# Editing a minibinder against 2-C-methyl-D-erythritol 2,4-cyclodiphosphate synthase

The target is bacterial 2-C-methyl-D-erythritol 2,4-cyclodiphosphate synthase.

Target sequence: MRIGAGYDVHRFAEDGQLRLGGVEIDEAPALIGHSDGDALIHAVIDALLGAAGEGDIGEHFPPGDPATAGIDSRELLTRVMRLVAARGYRVVNVDATVIAERPRLRPHIPAMREALARDLGVEAGAVNVKATTNEGLGPIGAGDALAAHAVALLDEGEG

Starting binder: GEEELKEKLKGMFRIEMAIIKYKRARAQGKSKEEAEARFRRLTTIAAKKKGLDPEEVFRVAMKILKEQ

All structures and binding outcomes here are computed predictions, not experimental measurements.

## 1. p.Arg14Met

Problem: How does p.Arg14Met, in the binder's second helix, affect binding?

Solution: Predicted binding is impaired, so the starting design stays. The edit removes a positive charge, but neither sequence docks convincingly, so contacts cannot explain the drop.

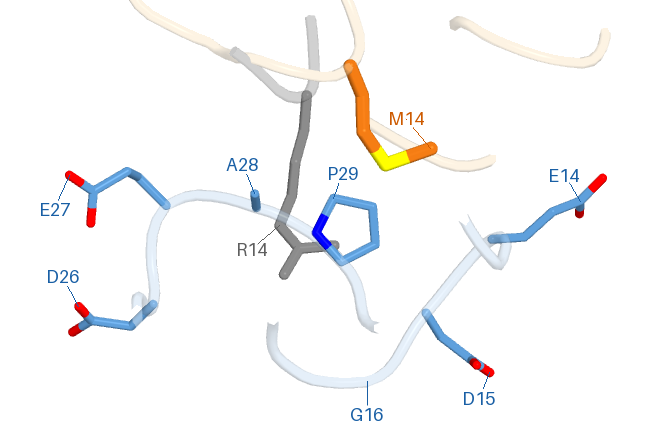
Position 14 with p.Arg14Met (old side chain gray, new orange) near target Asp15 and Asp26 (blue). Each close-up shows one of several predicted models, with close polar atoms joined by dashes; the text goes by what most predictions agree on, which may be fewer bonds.

## 2. p.Phe13Met + p.Arg24Tyr + p.Lys49Ile

Problem: Can p.Phe13Met + p.Arg24Tyr + p.Lys49Ile out-bind the starting design?

Solution: Yes, by a wide predicted margin, and all three edits carry forward. A credible pose appears. From helix 2, flexible Met13 nestles against target Glu27, Arg102, Pro103 and Arg104, while Tyr24 rests on target Gly141 and Ala142. Ile49, in helix 3, makes no lasting contact. No single edit can take the credit.

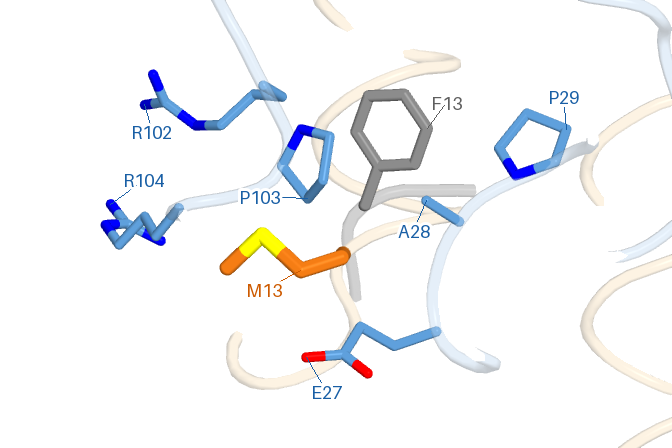
The p.Phe13Met edit beside target Glu27, Arg102, Pro103 and Arg104.

## 3. p.Ile49Arg

Problem: Does p.Ile49Arg make the binder stick better?

Solution: Yes, modelled binding improves, and this becomes the best design so far. Where isoleucine found no partner, arginine forms a salt bridge with target Asp15 and hydrogen-bonds to the backbone of target Gly16. Binder Arg14 also gains a bridge to Asp15. A long, positive side chain seems well suited to this acidic loop.

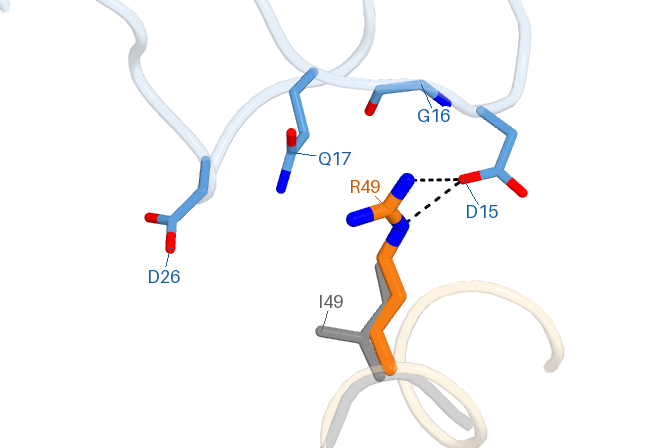
The p.Ile49Arg edit near target Asp15, Gly16 and Asp26.

## 4. p.Ile20Arg

Problem: What is the binding outcome of p.Ile20Arg?

Solution: Predicted binding is severely impaired. Ile20, in helix 2, lay against target Arg102, and the replacement puts positive charge beside positive charge. Binder Met13 and Glu16 lose target Arg104, and binder Tyr24 loses target Gly141. In this pose, repulsion is a likely cause.

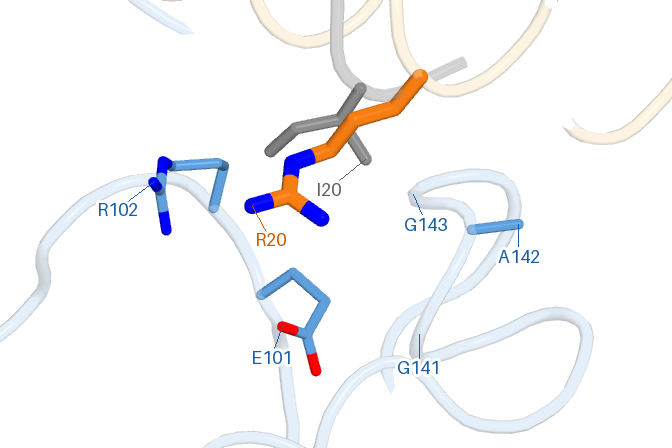
The p.Ile20Arg edit near target Arg102 and Gly143.

## 5. p.Arg14Thr + p.Ile20Met + p.Arg41Met

Problem: Can p.Arg14Thr + p.Ile20Met + p.Arg41Met beat the best design so far?

Solution: No, it falls far short in the model, with no reliable pose. Besides bridging to target Asp15, binder Arg14 hydrogen-bonded to the target backbone at Gly16, Asp26 and Ala28, a span too wide for threonine. Met41, in helix 3, cannot keep arginine's salt bridge to target Glu14. Either loss could matter, as could replacing Ile20.

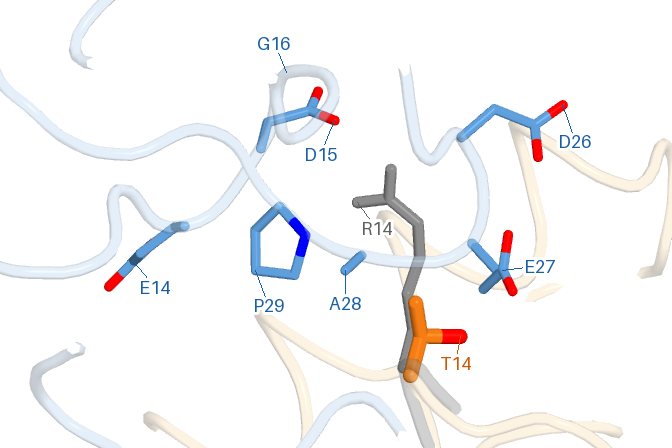
The p.Arg14Thr edit, overlaid on the earlier design's pose, near target Asp15, Gly16, Asp26 and Ala28.

## 6. p.Arg41Trp + p.Leu42Gln + p.Arg49Phe

Problem: Does p.Arg41Trp + p.Leu42Gln + p.Arg49Phe tighten the grip?

Solution: No, computed binding is much worse, and docking becomes uncertain. Aromatic rings replace the helix 3 arginines that paired with target Glu14 and Asp15, while polar glutamine replaces the leucine touching Glu14. Removing positive charge opposite an acidic loop plausibly contributes.

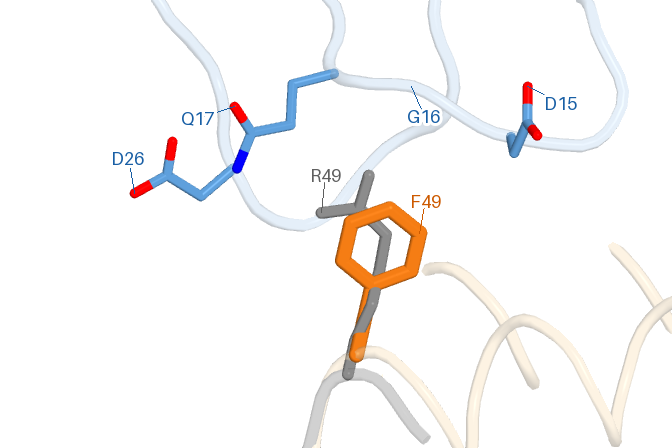
The p.Arg49Phe edit near target Asp15 and Gly16.

## 7. p.Lys21Ile

Problem: How does binding respond to p.Lys21Ile?

Solution: It is predicted to weaken sharply. In helix 2, isoleucine touches target Gly143 just as lysine did, though binder Met13 loses target Arg104. The contacts hardly explain so large a drop. Lysine's charge may help near this acidic surface.

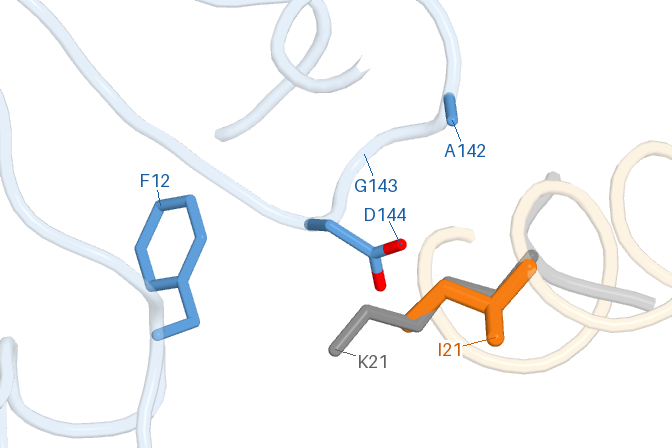
The p.Lys21Ile edit beside target Gly143 and Asp144.

## 8. p.Ile20Phe + p.Arg41Phe + p.Leu42Trp

Problem: Can p.Ile20Phe + p.Arg41Phe + p.Leu42Trp out-bind the best design so far?

Solution: No, its predicted binding is far weaker. Phe20 spreads across target Glu101, Arg102 and Gly143, and Trp42 hydrogen-bonds to target Glu14. However, Phe41 only leans on Glu14 where arginine made a salt bridge, and binder Arg38 loses its bridge to target Asp144. The added aromatic surface apparently fails to replace charge pairing.

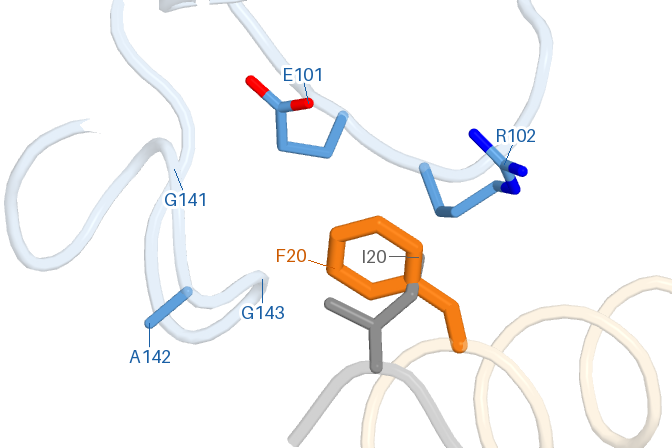
The p.Ile20Phe edit among target Glu101, Arg102 and Gly143.

## 9. p.Gly11Ser

Problem: Does p.Gly11Ser help the binder hold on?

Solution: No, modelled binding stays roughly where it was, and glycine is kept. Neither residue at this helix 1 position engages the target consistently, so the added hydroxyl seems to have little to do.

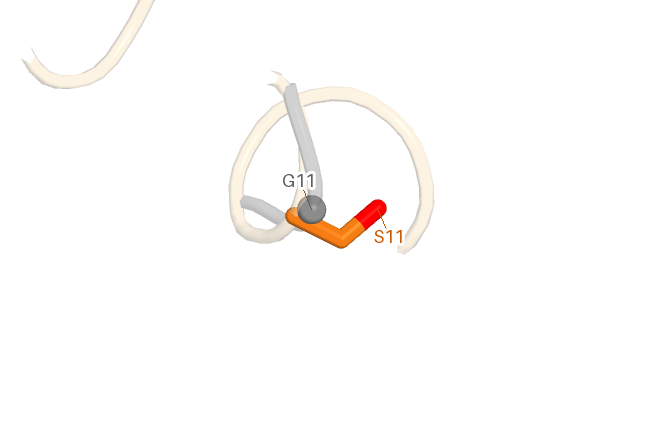
The p.Gly11Ser edit, with no target residue close enough to draw.

## 10. p.Ile20Arg + p.Lys21Leu + p.Arg26Lys

Problem: What does p.Ile20Arg + p.Lys21Leu + p.Arg26Lys do to binding?

Solution: Predicted binding is heavily impaired. Arg20 again approaches the like charge of target Arg102. Leu21 touches target Asp144 instead of Gly143 but has no charge to offer it, and binder position 26 stays out of contact. Salt bridges from binder Glu16 to target Arg104 and binder Arg38 to target Asp144 disappear. The result fits the separate losses at positions 20 and 21.

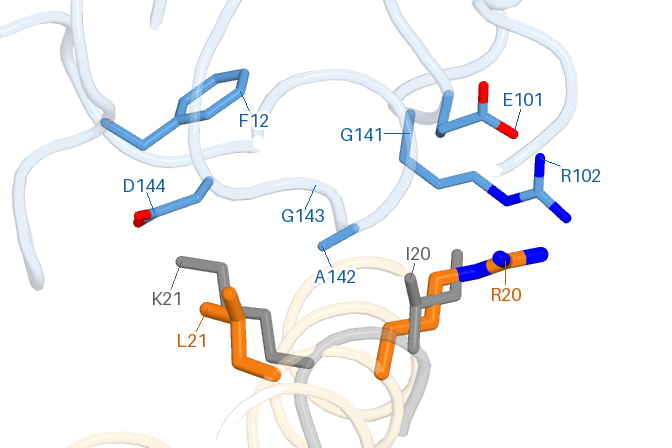
The p.Ile20Arg + p.Lys21Leu edits near target Arg102, Gly143 and Asp144.

## 11. p.Arg14Tyr + p.Tyr24Arg + p.Ile45Thr

Problem: Can p.Arg14Tyr + p.Tyr24Arg + p.Ile45Thr overtake the best design so far?

Solution: No, it trails badly in the prediction and has no dependable pose. Tyrosine cannot reproduce binder Arg14's charge and hydrogen-bond network. The variant also gives up the Tyr24 ring on target Gly141 and Ala142, and shrinks helix 3's Ile45, which covered target Glu14 and Asp15. The effects cannot be separated.

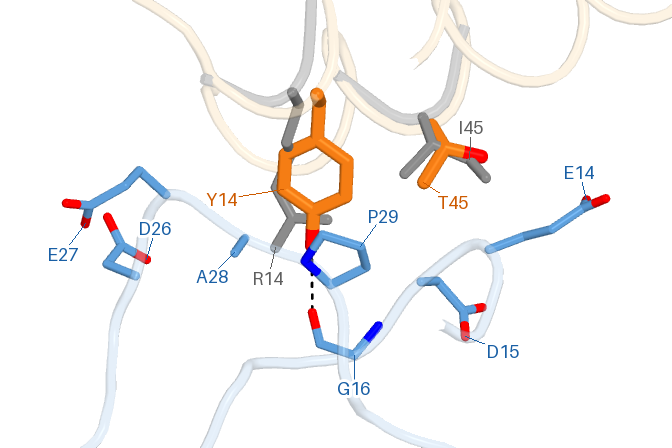
The p.Arg14Tyr + p.Ile45Thr edits near target Glu14, Asp15 and Asp26.

## 12. p.Met13Leu + p.Met17Tyr + p.Tyr24Trp

Problem: Does p.Met13Leu + p.Met17Tyr + p.Tyr24Trp make the binder stick better?

Solution: No, computed binding gets much worse, without a settled pose. Binder Met13 lay against target Pro103, and Met17, a helical turn away, against target Phe12, Pro29 and Arg102. Branched leucine and bulky tyrosine may fit less easily than pliable methionine, though the larger ring at binder position 24 could also be responsible.

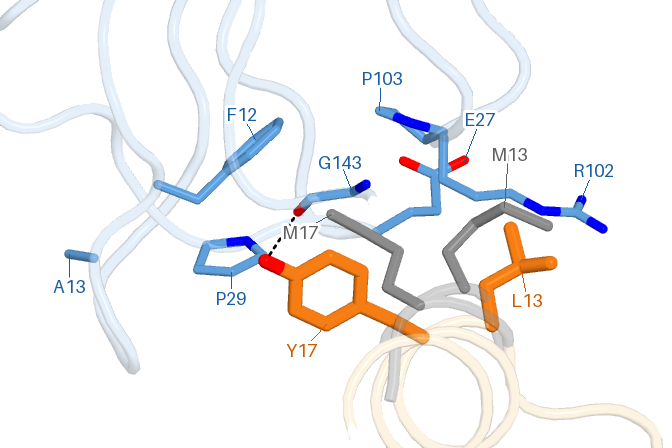
The p.Met13Leu + p.Met17Tyr edits among target Phe12, Pro29, Arg102 and Pro103.

## 13. p.Arg14Met + p.Arg38Tyr + p.Ile45Lys

Problem: What is the binding outcome of p.Arg14Met + p.Arg38Tyr + p.Ile45Lys?

Solution: The model predicts a large loss and cannot place the binder with confidence. The arginines that paired with target Asp15 and Asp144 are both gone. Lys45 brings positive charge where isoleucine touched target Glu14 and Asp15, but it does not rescue the combination.

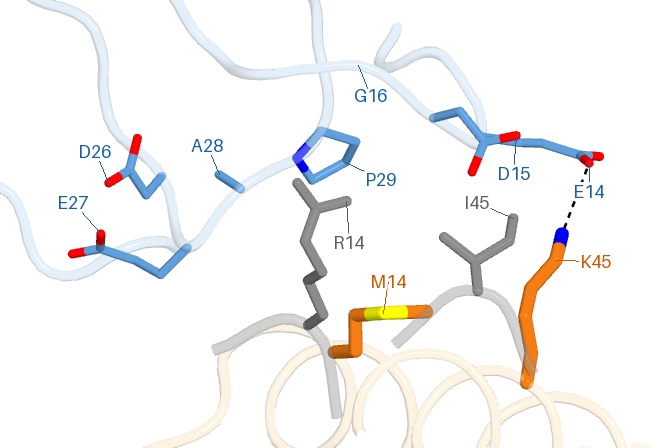
The p.Arg14Met + p.Ile45Lys edits near target Glu14, Asp15 and Asp26.

## 14. p.Glu16Trp + p.Met17Trp + p.Ile20His

Problem: Can p.Glu16Trp + p.Met17Trp + p.Ile20His out-bind the best design so far?

Solution: No, it is expected to bind far less well. Trp16 lies on target Glu101, Arg102 and Gly143, but forfeits glutamate's salt bridges to target Arg102 and Arg104. Trp17 adds a hydrogen bond to the Gly143 backbone, while His20 leaves Arg102 and only grazes target Ala142. Again, bulk seems a poor substitute for matched charges.

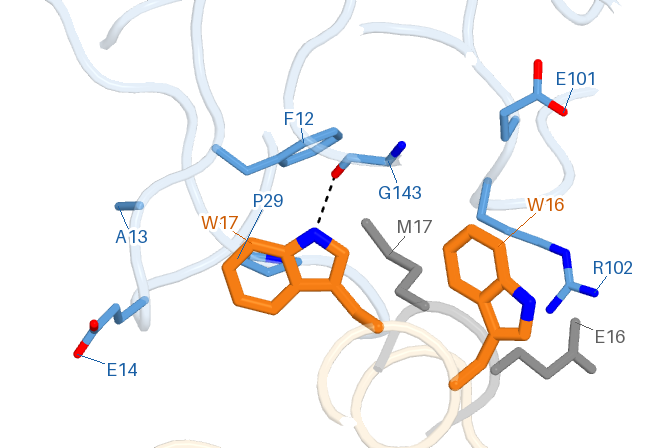
The p.Glu16Trp + p.Met17Trp edits near target Phe12, Pro29, Arg102 and Gly143.

## 15. p.Lys21His + p.Leu42Ser + p.Arg49His

Problem: Does p.Lys21His + p.Leu42Ser + p.Arg49His strengthen binding?

Solution: No, predicted binding drops steeply, and no clear pose emerges. Histidine is shorter than the residues it replaces and mostly neutral, so His49 is unlikely to keep arginine's bridge to target Asp15. The variant also swaps out the lysine touching target Gly143 and trims the leucine against target Glu14.

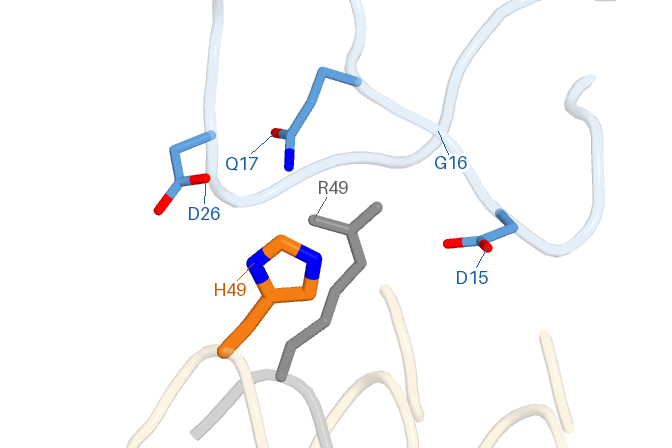
The p.Arg49His edit near target Asp15 and Gly16.

## 16. p.Lys21Glu + p.Arg41Ile + p.Leu42Arg

Problem: How does p.Lys21Glu + p.Arg41Ile + p.Leu42Arg affect binding?

Solution: Modelled binding is greatly impaired, and the pose is unresolved. Glu21 reverses a charge near target Gly143 and Asp144, which may cause repulsion. Ile41 cannot form a salt bridge with target Glu14, and placing arginine next door at binder position 42 does not save the variant.

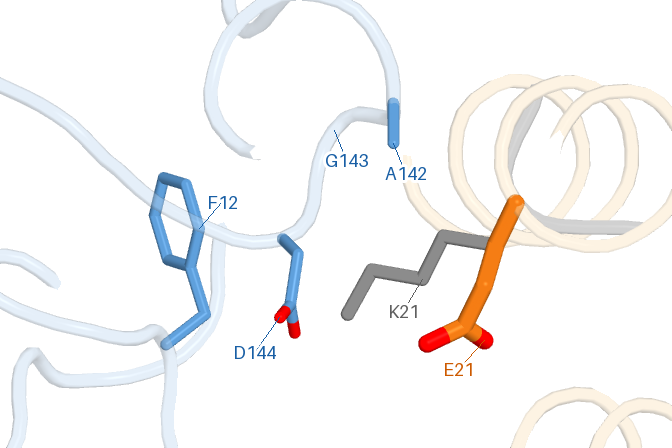
The p.Lys21Glu edit near target Gly143 and Asp144.

## 17. p.Ile20Arg + p.Tyr24Arg + p.Arg38His

Problem: Can p.Ile20Arg + p.Tyr24Arg + p.Arg38His beat the best design so far?

Solution: Yes, it is predicted to bind better, and all three edits carry forward. The pose shifts. Rather than facing target Arg102, Arg20 hydrogen-bonds to the target backbone at Ala142 and Gly143 and forms a salt bridge with target Asp144. Arg24 pairs with Asp144 too, replacing tyrosine's packing. Binder position 38, formerly Asp144's partner, now hydrogen-bonds to target Glu14.

Elsewhere, binder Met13 trades target Glu27 and Arg104 for Phe12 and Ala28, and binder Arg14 loses its bridge to target Asp15. The p.Ile20Arg edit was very costly alone, so its value seems to depend on its companions. Perhaps removing Arg38 frees Asp144 for the helix 2 arginines.

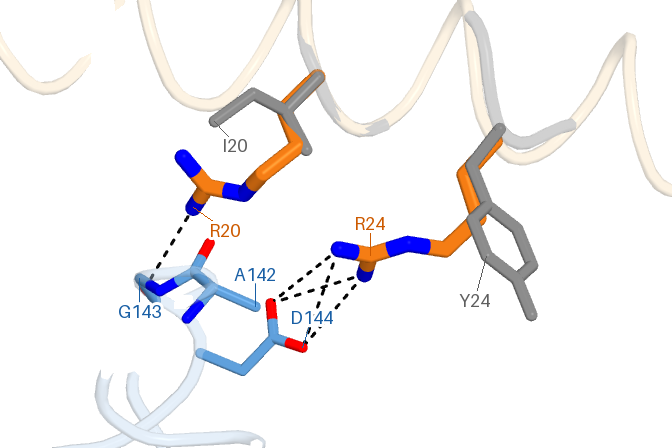
The p.Ile20Arg + p.Tyr24Arg edits near target Ala142, Gly143 and Asp144, with the earlier binder overlaid on the variant's pose.

## 18. p.Met13Val + p.Arg20Asn + p.Lys21Arg

Problem: Does p.Met13Val + p.Arg20Asn + p.Lys21Arg make the binder stick better?

Solution: No, computed binding is far worse. Shorter Val13 keeps target Arg102 and Pro103 and picks up Glu27, but loses Phe12, Ala28 and Pro29. Asn20 retains none of arginine's contacts. Arg21 merely brushes the surface, whereas lysine formed a salt bridge with target Glu14 in the shifted pose. Reach and shape probably matter alongside charge.

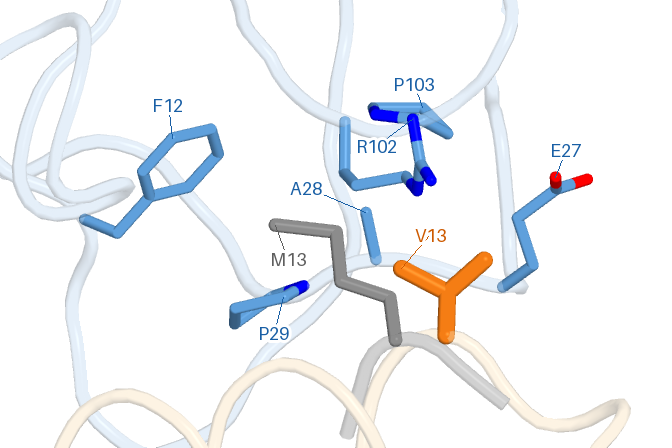
The p.Met13Val edit among target Phe12, Pro29, Arg102 and Pro103.

## 19. p.Gly11Ser

Problem: What is the binding outcome of p.Gly11Ser on the current design?

Solution: Predicted binding is essentially unchanged, so glycine stays. Since the pose shift, binder position 11 hydrogen-bonds to target Arg102 through its backbone, which serine does equally well.

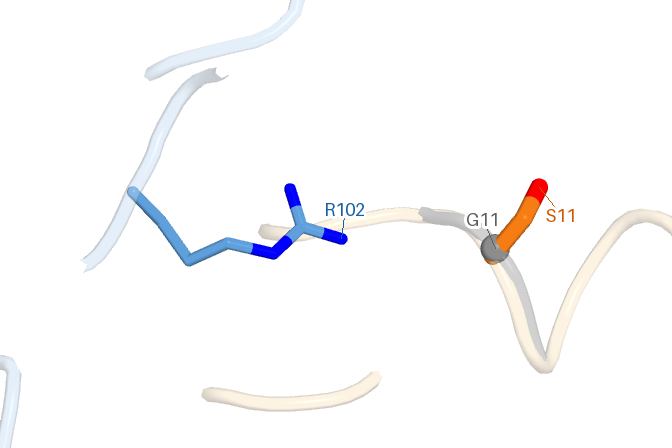
The p.Gly11Ser edit beside target Arg102.

## What the target wants from a binder

The best design overall is variant 17, predicted to bind far better than the start, with a confidently modelled interface. Its net edits are p.Phe13Met + p.Ile20Arg + p.Arg38His + p.Lys49Arg, position 24 having returned to arginine.

Final binder: GEEELKEKLKGMMRIEMAIRKYKRARAQGKSKEEAEAHFRRLTTIAAKRKGLDPEEVFRVAMKILKEQ

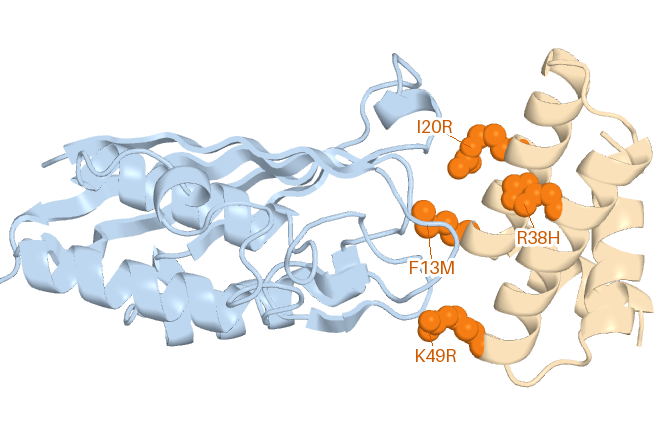
The whole final complex, with the target pale blue, the binder pale orange and side chains that differ from the start as orange spheres.

The predictions favor long, positive side chains facing the target's acidic loops. Binder Arg49 pairs with target Asp15 and Asp26, binder Lys21 with target Glu14, and binder Arg20 and Arg24 with target Asp144. Binder Arg14 supplies hydrogen bonds to the target backbone at Gly16, Asp26 and Ala28. The target's basic Arg102 takes the opposite charge, from binder Glu16.

For packing, they favor flexible methionines at binder positions 13 and 17, around target Pro29. On helix 3, Leu42 and Ile45 cover target Glu14 and Asp15 respectively, while His38 adds a hydrogen bond to Glu14. Many of these preferences rest on combined edits and remain inferences.

The predictions argue against trading salt bridges for aromatic bulk, removing the positive charge at binder positions 14, 21 or 49, and using arginine at position 20 when the pose points it toward target Arg102.